The target is urease accessory protein UreD.

Target sequence: MNSKLSLSTKLSSSGKTQLAEYFATPPFKVITLPSYDDAWANGLNAMQMSSSPGVLAGDLLEIDISLAKLTALSLNTQAFTRVQAMNEGDSAMQTTHILLAENSRLFYLPHPLVLHRDSVFKQQTQIEMGEQSELIYGEIVAIGRVLNDERFAFRQFSSHLKIYALQNDGKKRPLVSDCIQWLPSKMNLTALSQMENYSHQGSLTYLNLAKNNAEIKQQVQALQQQSTEEKDLLIGISQLNEYGLMVRVLGCRAEANSEII

Starting nanobody, numbered sequentially along the chain: QVQLQESGGGLVQAGGSLRLSCAVSGSDFSIKLSDWYRQAPGKQRELVASLFSLGSTDYADSVKGRFTITRDNAKNTVYLQMNSLKPEDTAVYYCHALVWDYEDGGETNVYWGQGTQVTVSS

This is the structural model for those sequences.
Amino acid sequence: MNSKLSLSTKLSSSGKTQLAEYFATPPFKVITLPSYDDAWANGLNAMQMSSSPGVLAGDLLEIDISLAKLTALSLNTQAFTRVQAMNEGDSAMQTTHILLAENSRLFYLPHPLVLHRDSVFKQQTQIEMGEQSELIYGEIVAIGRVLNDERFAFRQFSSHLKIYALQNDGKKRPLVSDCIQWLPSKMNLTALSQMENYSHQGSLTYLNLAKNNAEIKQQVQALQQQSTEEKDLLIGISQLNEYGLMVRVLGCRAEANSEII
Amino acid sequence: QVQLQESGGGLVQAGGSLRLSCAVSGSDFSIKLSDWYRQAPGKQRELVASLFSLGSTDYADSVKGRFTITRDNAKNTVYLQMNSLKPEDTAVYYCHALVWDYEDGGETNVYWGQGTQVTVSS
């Protein structure tokens, strides 16, 4: 099934963020929520929902998000998306394009994924960030139905994240290129440097084109000093470039990964 | 392979109007952002107008109220309607686009036209 979600933002006359354009096909839906009472008070708080039982073989999911100048959007969900079993040669695909205009801010936490037995899921995310824009992009993936003792039974998970700075002269400068390709039949995903006994991987990519390298370095150091080992979590914090950092979290339960993000 | 072709430039008297066109050609693409830039002699290239994929627009302060960016999705053509032209609008105008290419799982690339001269005489 080909499914599409497209949305954009605008400023109201009072400086608050509103939805400008909205288009969705089943199973996608977006609803608005009460505003925050902090630095995001003028931003739009929204939830992305799905009426589908999960991602099926042959599904093509397309997500397109465009933030106008000075707008702020928090887009999240609390439900998991199951990637269902597929026949040999079948797959499902998701493409996500995000455009942040100058001085816009996005928090995006897509549905956490659960990779069922025999699933093949491929996703590609490309983000263009205008000057002074800010991005918080999260992702949570579970390696299977852990309560059913299913681990690494999926056939393939591929994810490519590309993030660019879109400069005022029209040039596009790369900021992040992060590729994950998990092929359980060809790789040892339980190795120490990958997953060990953990069942969930969370990541959070933070980029702020209004900050400089020294400010980002200080944020990384502060987060590293604040991070503590939790019984169920392994947390890594690293600087990506002069504009951003990444937090990676390995956990044994989805609730733990969601709380950190 | 995506290509952008501008047309419609020329010489016009101050107060006059011109409409620039930018035709986008290729196979299996989606335009995510369309822009017009301009560059006057000896100056930096500057953003003039933007049209986002869902129809919202943005303009440089120097052209607000005089210029209008639009598109024709059936022809994959972006227009810049320039009214009340002033001598300071004299420049080479460039079409610029972010285009999603669906081949190889899709990606967004930047494309430029070759430019069209606009000259506004006093």

Nothing here rests on measurement: every structure and every outcome is a computed prediction.

## Candidate 1: Y102H

What does Y102H, in the binder's CDR3, do to the starting design?

Result: Predicted affinity decreases. Y102 hydrogen-bonds to target E62, and the histidine variant cannot be placed reliably on the target. The shorter side chain may fail to reach that carboxylate.

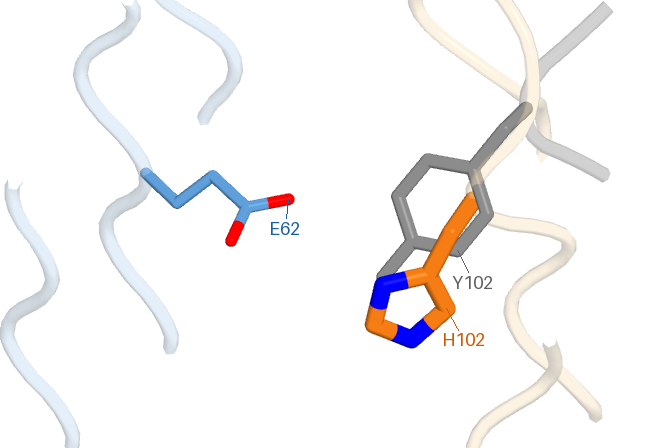
Y102H beside target E62, with the old side chain in gray, the new one in orange and the target in blue. Throughout, dashed lines are the polar contacts of just the one model drawn; the description keeps to bonds found in a majority of the models.

## Candidate 2: D58E and G105N

How does D58E in CDR2 fare together with G105N in CDR3?

Result: The pair is predicted to be deleterious. D58 rests against target K69 in a salt bridge, while G105 only grazes target Q124. The variant's binding mode is uncertain, and either the longer acid or the loss of a flexible glycine could be responsible.

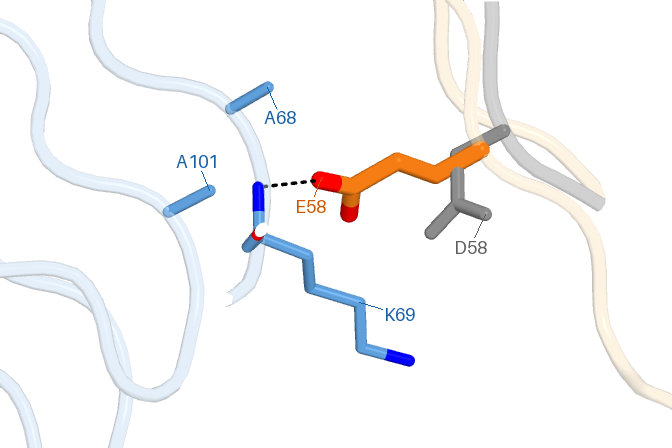
D58E with target A68, K69 and A101.

## Candidate 3: D58E and Y102H

What if D58E accompanies Y102H instead?

Result: Predicted affinity decreases sharply. The substitutions alter the partners of target K69 and E62, and no dependable complex emerges. The drop exceeds that of Y102H alone, suggesting that side-chain length matters at position 58 even when the charge is preserved.

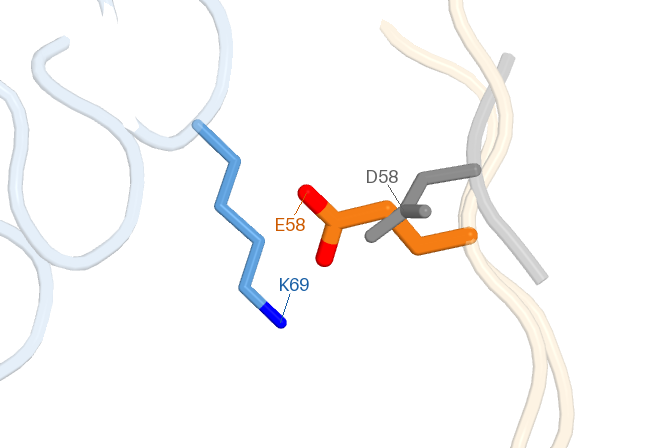
D58E beside target K69.

## Candidate 4: K32L

What happens when K32L trades charge for hydrophobicity in CDR1?

Result: It is predicted to weaken binding greatly. K32 forms salt bridges with target E62 and D64 and lies against target H97. The new contacts are unresolved, but leucine cannot pair with an acid, which probably explains the loss.

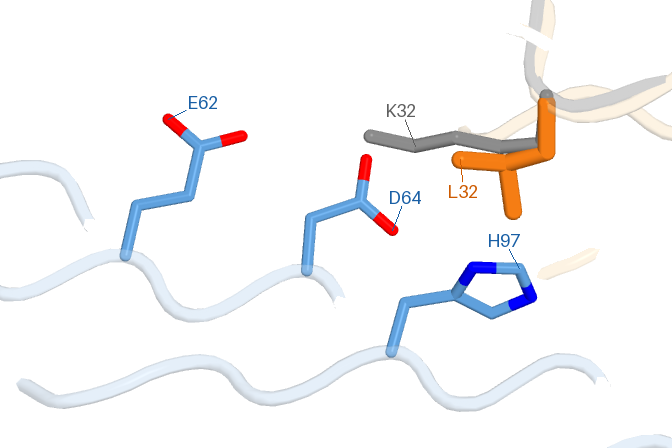
K32L overlaid on the earlier pose, with target E62, D64 and H97.

## Candidate 5: V110L

What does the extra carbon of V110L do in CDR3?

Result: Predicted affinity increases, and this candidate becomes the current lead. Valine touches target K172, whereas leucine reaches K171 too, plausibly covering more of the lysines' nonpolar stems. The gain comes even though binder K32 loses its salt bridge to target E62 and binder L98 loses contact with target L166.

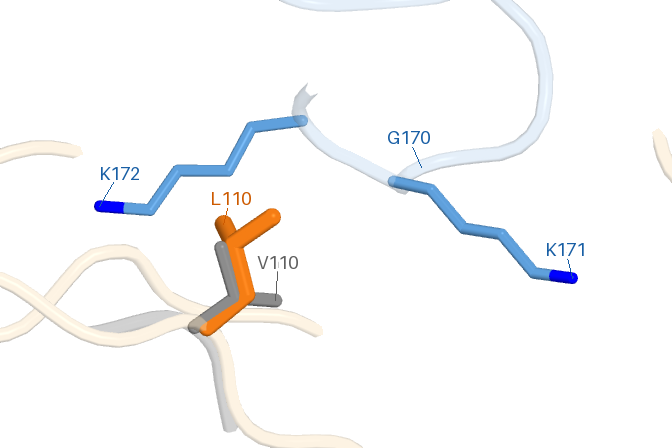
V110L with target G170, K171 and K172.

## Candidate 6: E103D

With V110L in place, does shortening a CDR3 acid through E103D matter?

Result: The substitution is predicted to be neutral and is not kept. Neither acid contacts the target consistently. Elsewhere, binder Y37 stops touching target D169, at no evident cost.

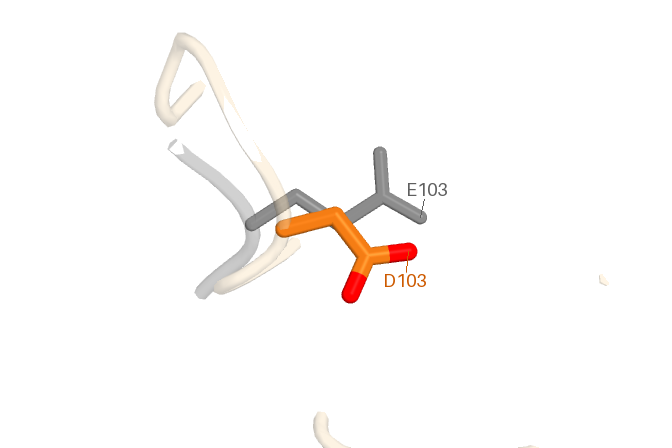
E103D, with no target residue near enough to show.

## Candidate 7: S56A

What follows from removing a CDR2 hydroxyl with S56A?

Result: This candidate underperforms the current lead by a wide margin in silico. S56 merely brushes target A68, yet the alanine variant has no reliable placement. So faint a contact does not explain the loss.

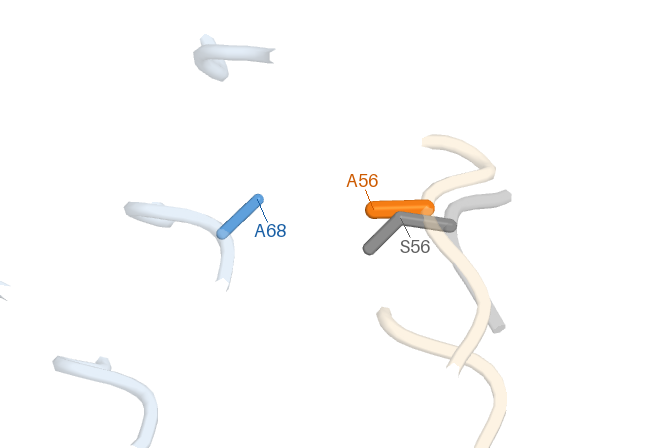
S56A beside target A68.

## Candidate 8: D58P and Y102N

How does the binder respond to D58P with Y102N?

Result: Together they are predicted to be strongly deleterious. Proline cannot reproduce the salt bridge to target K69, and asparagine may be too short to hydrogen-bond to target E62. The modelled complex is uncertain, and the two effects cannot be separated.

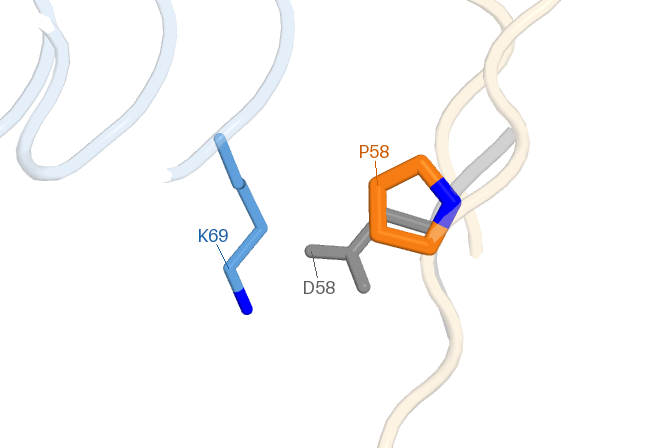
D58P overlaid on the earlier pose, with target K69.

## Candidate 9: D104P

What about placing a proline in CDR3 with D104P?

Result: The substitution is predicted to weaken binding. D104 has no lasting target contact, and the variant's position on the target is unclear. Proline may restrict the loop shape on which neighbouring residues depend.

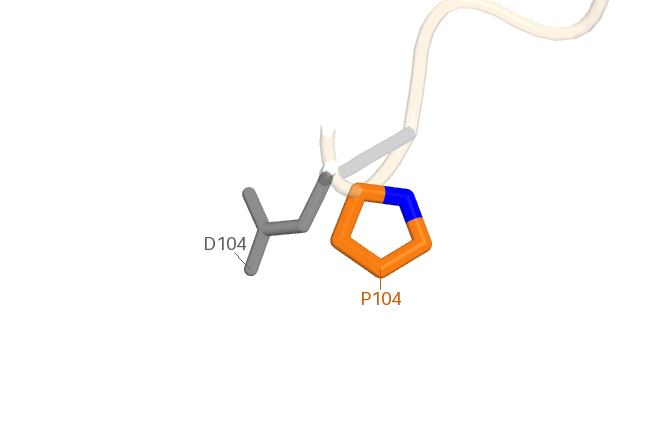
D104P, with no target residue close enough to draw.

## Candidate 10: F52Q

How does F52Q, an amide in place of an aromatic ring in CDR2, compare?

Result: It outperforms the current lead in silico and is carried forward with V110L. Phenylalanine lies against target L99 and A101. Glutamine gives up A101, retains L99 and adds a hydrogen bond to the backbone of target L67. Satisfying that backbone group appears to be worth more than the lost nonpolar contact.

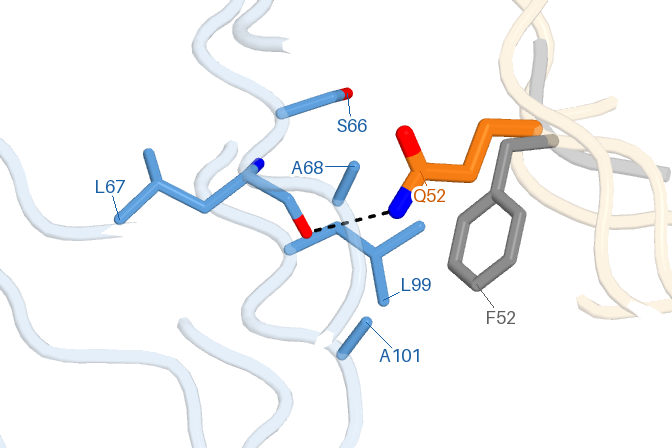
F52Q with target S66, L67, A68, L99 and A101.

## Candidate 11: Q52G

And if Q52G removes that side chain altogether?

Result: Predicted affinity decreases steeply. Glycine has no side chain to reach target L67 or L99, and the variant yields no trustworthy pose. Position 52 thus seems to need reach as well as polarity.

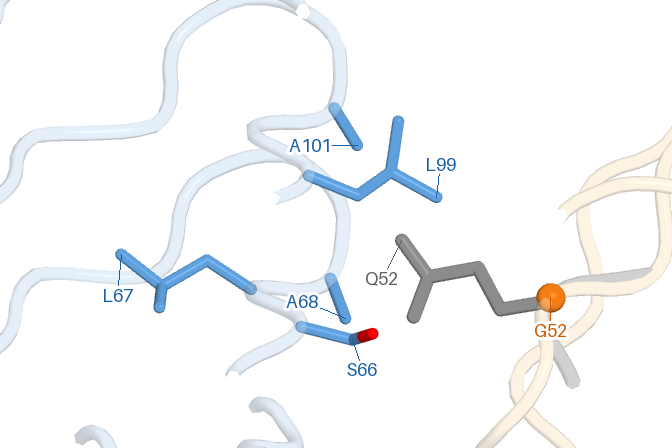
Q52G overlaid on the earlier pose, with target S66, L67, A68, L99 and A101.

## Candidate 12: H96Y and L110F

What do two larger CDR3 side chains, from H96Y and L110F, bring?

Result: The pair is predicted to weaken binding severely. H96 sits against target G170 and hydrogen-bonds to its backbone, while L110 contacts target K171 and K172. The new arrangement is undetermined; crowding along this stretch is plausible, but neither substitution can be singled out.

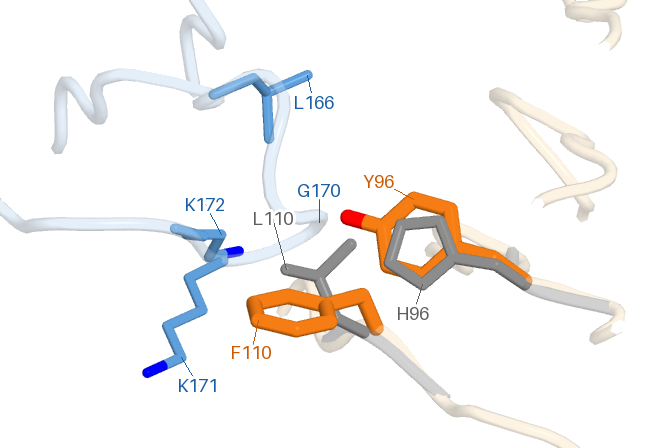
H96Y and L110F overlaid on the earlier pose, with target L166, G170, K171 and K172.

## Candidate 13: K32N and G105H

What comes of combining K32N in CDR1 with G105H in CDR3?

Result: In silico, this candidate underperforms heavily. In the current lead, K32 pairs with target D64 and touches target H97, while G105 skims target Q124. The variant cannot be positioned with confidence. Losing the charge may hurt, as suspected for K32L, although histidine could also disturb the loop.

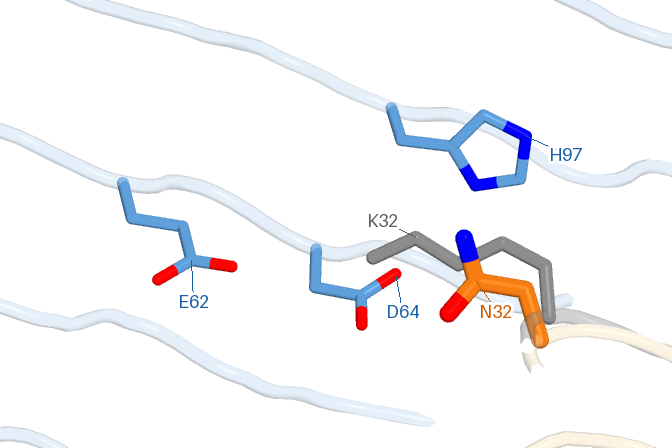
K32N overlaid on the earlier pose, with target E62, D64 and H97.

## Candidate 14: D28N and S56G

How do D28N in CDR1 and S56G in CDR2 fare together?

Result: They are predicted to be beneficial, and both join the current lead. Position 28 has no steady target partner before or after, and G56 gives up serine's faint contact with target A68. Nearby, however, binder L54 gains a backbone hydrogen bond to target S8 and a contact with target S66. Glycine may permit a CDR2 shape that alanine disfavors, though the credit cannot be divided between the two substitutions.

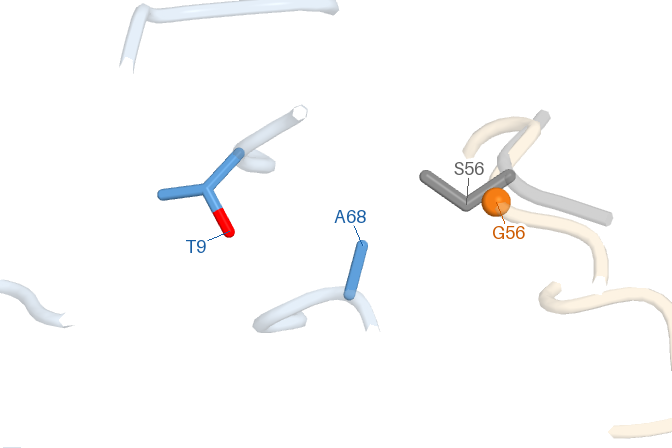
S56G with target T9 and A68.

## Candidate 15: G106K

What does G106K do by adding a long, charged side chain to CDR3?

Result: It is predicted to be highly deleterious. G106 hydrogen-bonds through its backbone to target Q124, and no convincing complex is found with lysine. The loop probably needs glycine's small size or flexibility to lie along this target strand.

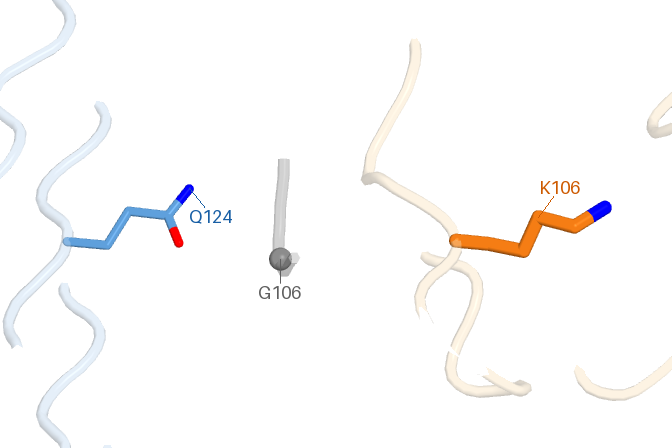
G106K overlaid on the earlier pose, with target Q124.

## Candidate 16: L54K and D58G

What is the effect of L54K with D58G, both in CDR2?

Result: Predicted affinity decreases, so the current lead stands. L54 touches target S6, L7, S8, E21 and S66; lysine retains only S8 and E21, and the backbone hydrogen bond to S8 disappears. G58 loses the salt bridge to target K69, though it also removes a negative charge near target E102. That relief and a new contact between binder T108 and target H97 apparently fail to offset the combined losses.

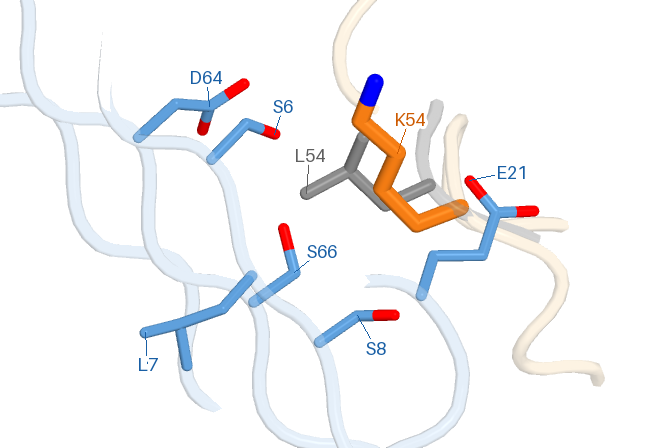
L54K with target S6, L7, S8, E21, D64 and S66.

## What this target wants

The best design carries D28N, F52Q, S56G and V110L. It far outperforms the starting nanobody in silico, and its interface is modelled with confidence.

Final sequence: QVQLQESGGGLVQAGGSLRLSCAVSGSNFSIKLSDWYRQAPGKQRELVASLQSLGGTDYADSVKGRFTITRDNAKNTVYLQMNSLKPEDTAVYYCHALVWDYEDGGETNLYWGQGTQVTVSS

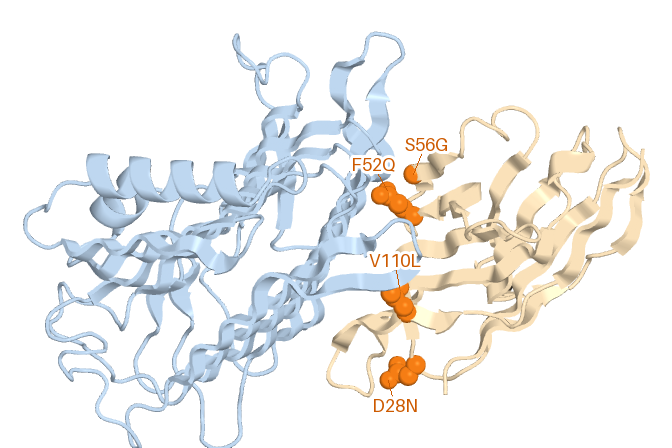
The final complex, with the target in pale blue, the binder in pale orange and the side chains that differ from the start as orange spheres.

In the binder's CDR1 and CDR2, the predictions favor matched charges: lysine at 32 facing target D64, and aspartate at 58 facing target K69. They prefer glutamine at 52, which reaches both the backbone of target L67 and the nonpolar surface of L99. Leucine at 54 and glycine at 56 also appear favorable, though that evidence comes from paired substitutions.

In CDR3, the predictions favor tyrosine at 102 to reach target E62, glycine at 106 beside target Q124, and leucine at 110 against target K171 and K172. Binder Y37 and H96 hydrogen-bond to the target backbone around G170, and binder W100, E107 and T108 extend the interface across the target's strands, but none of these five is varied alone.

The predictions argue against removing the paired charges, stripping the side chain at 52, placing alanine at 56 or proline at 104, replacing the CDR3 glycines with larger residues, and enlarging positions 96 and 110 together.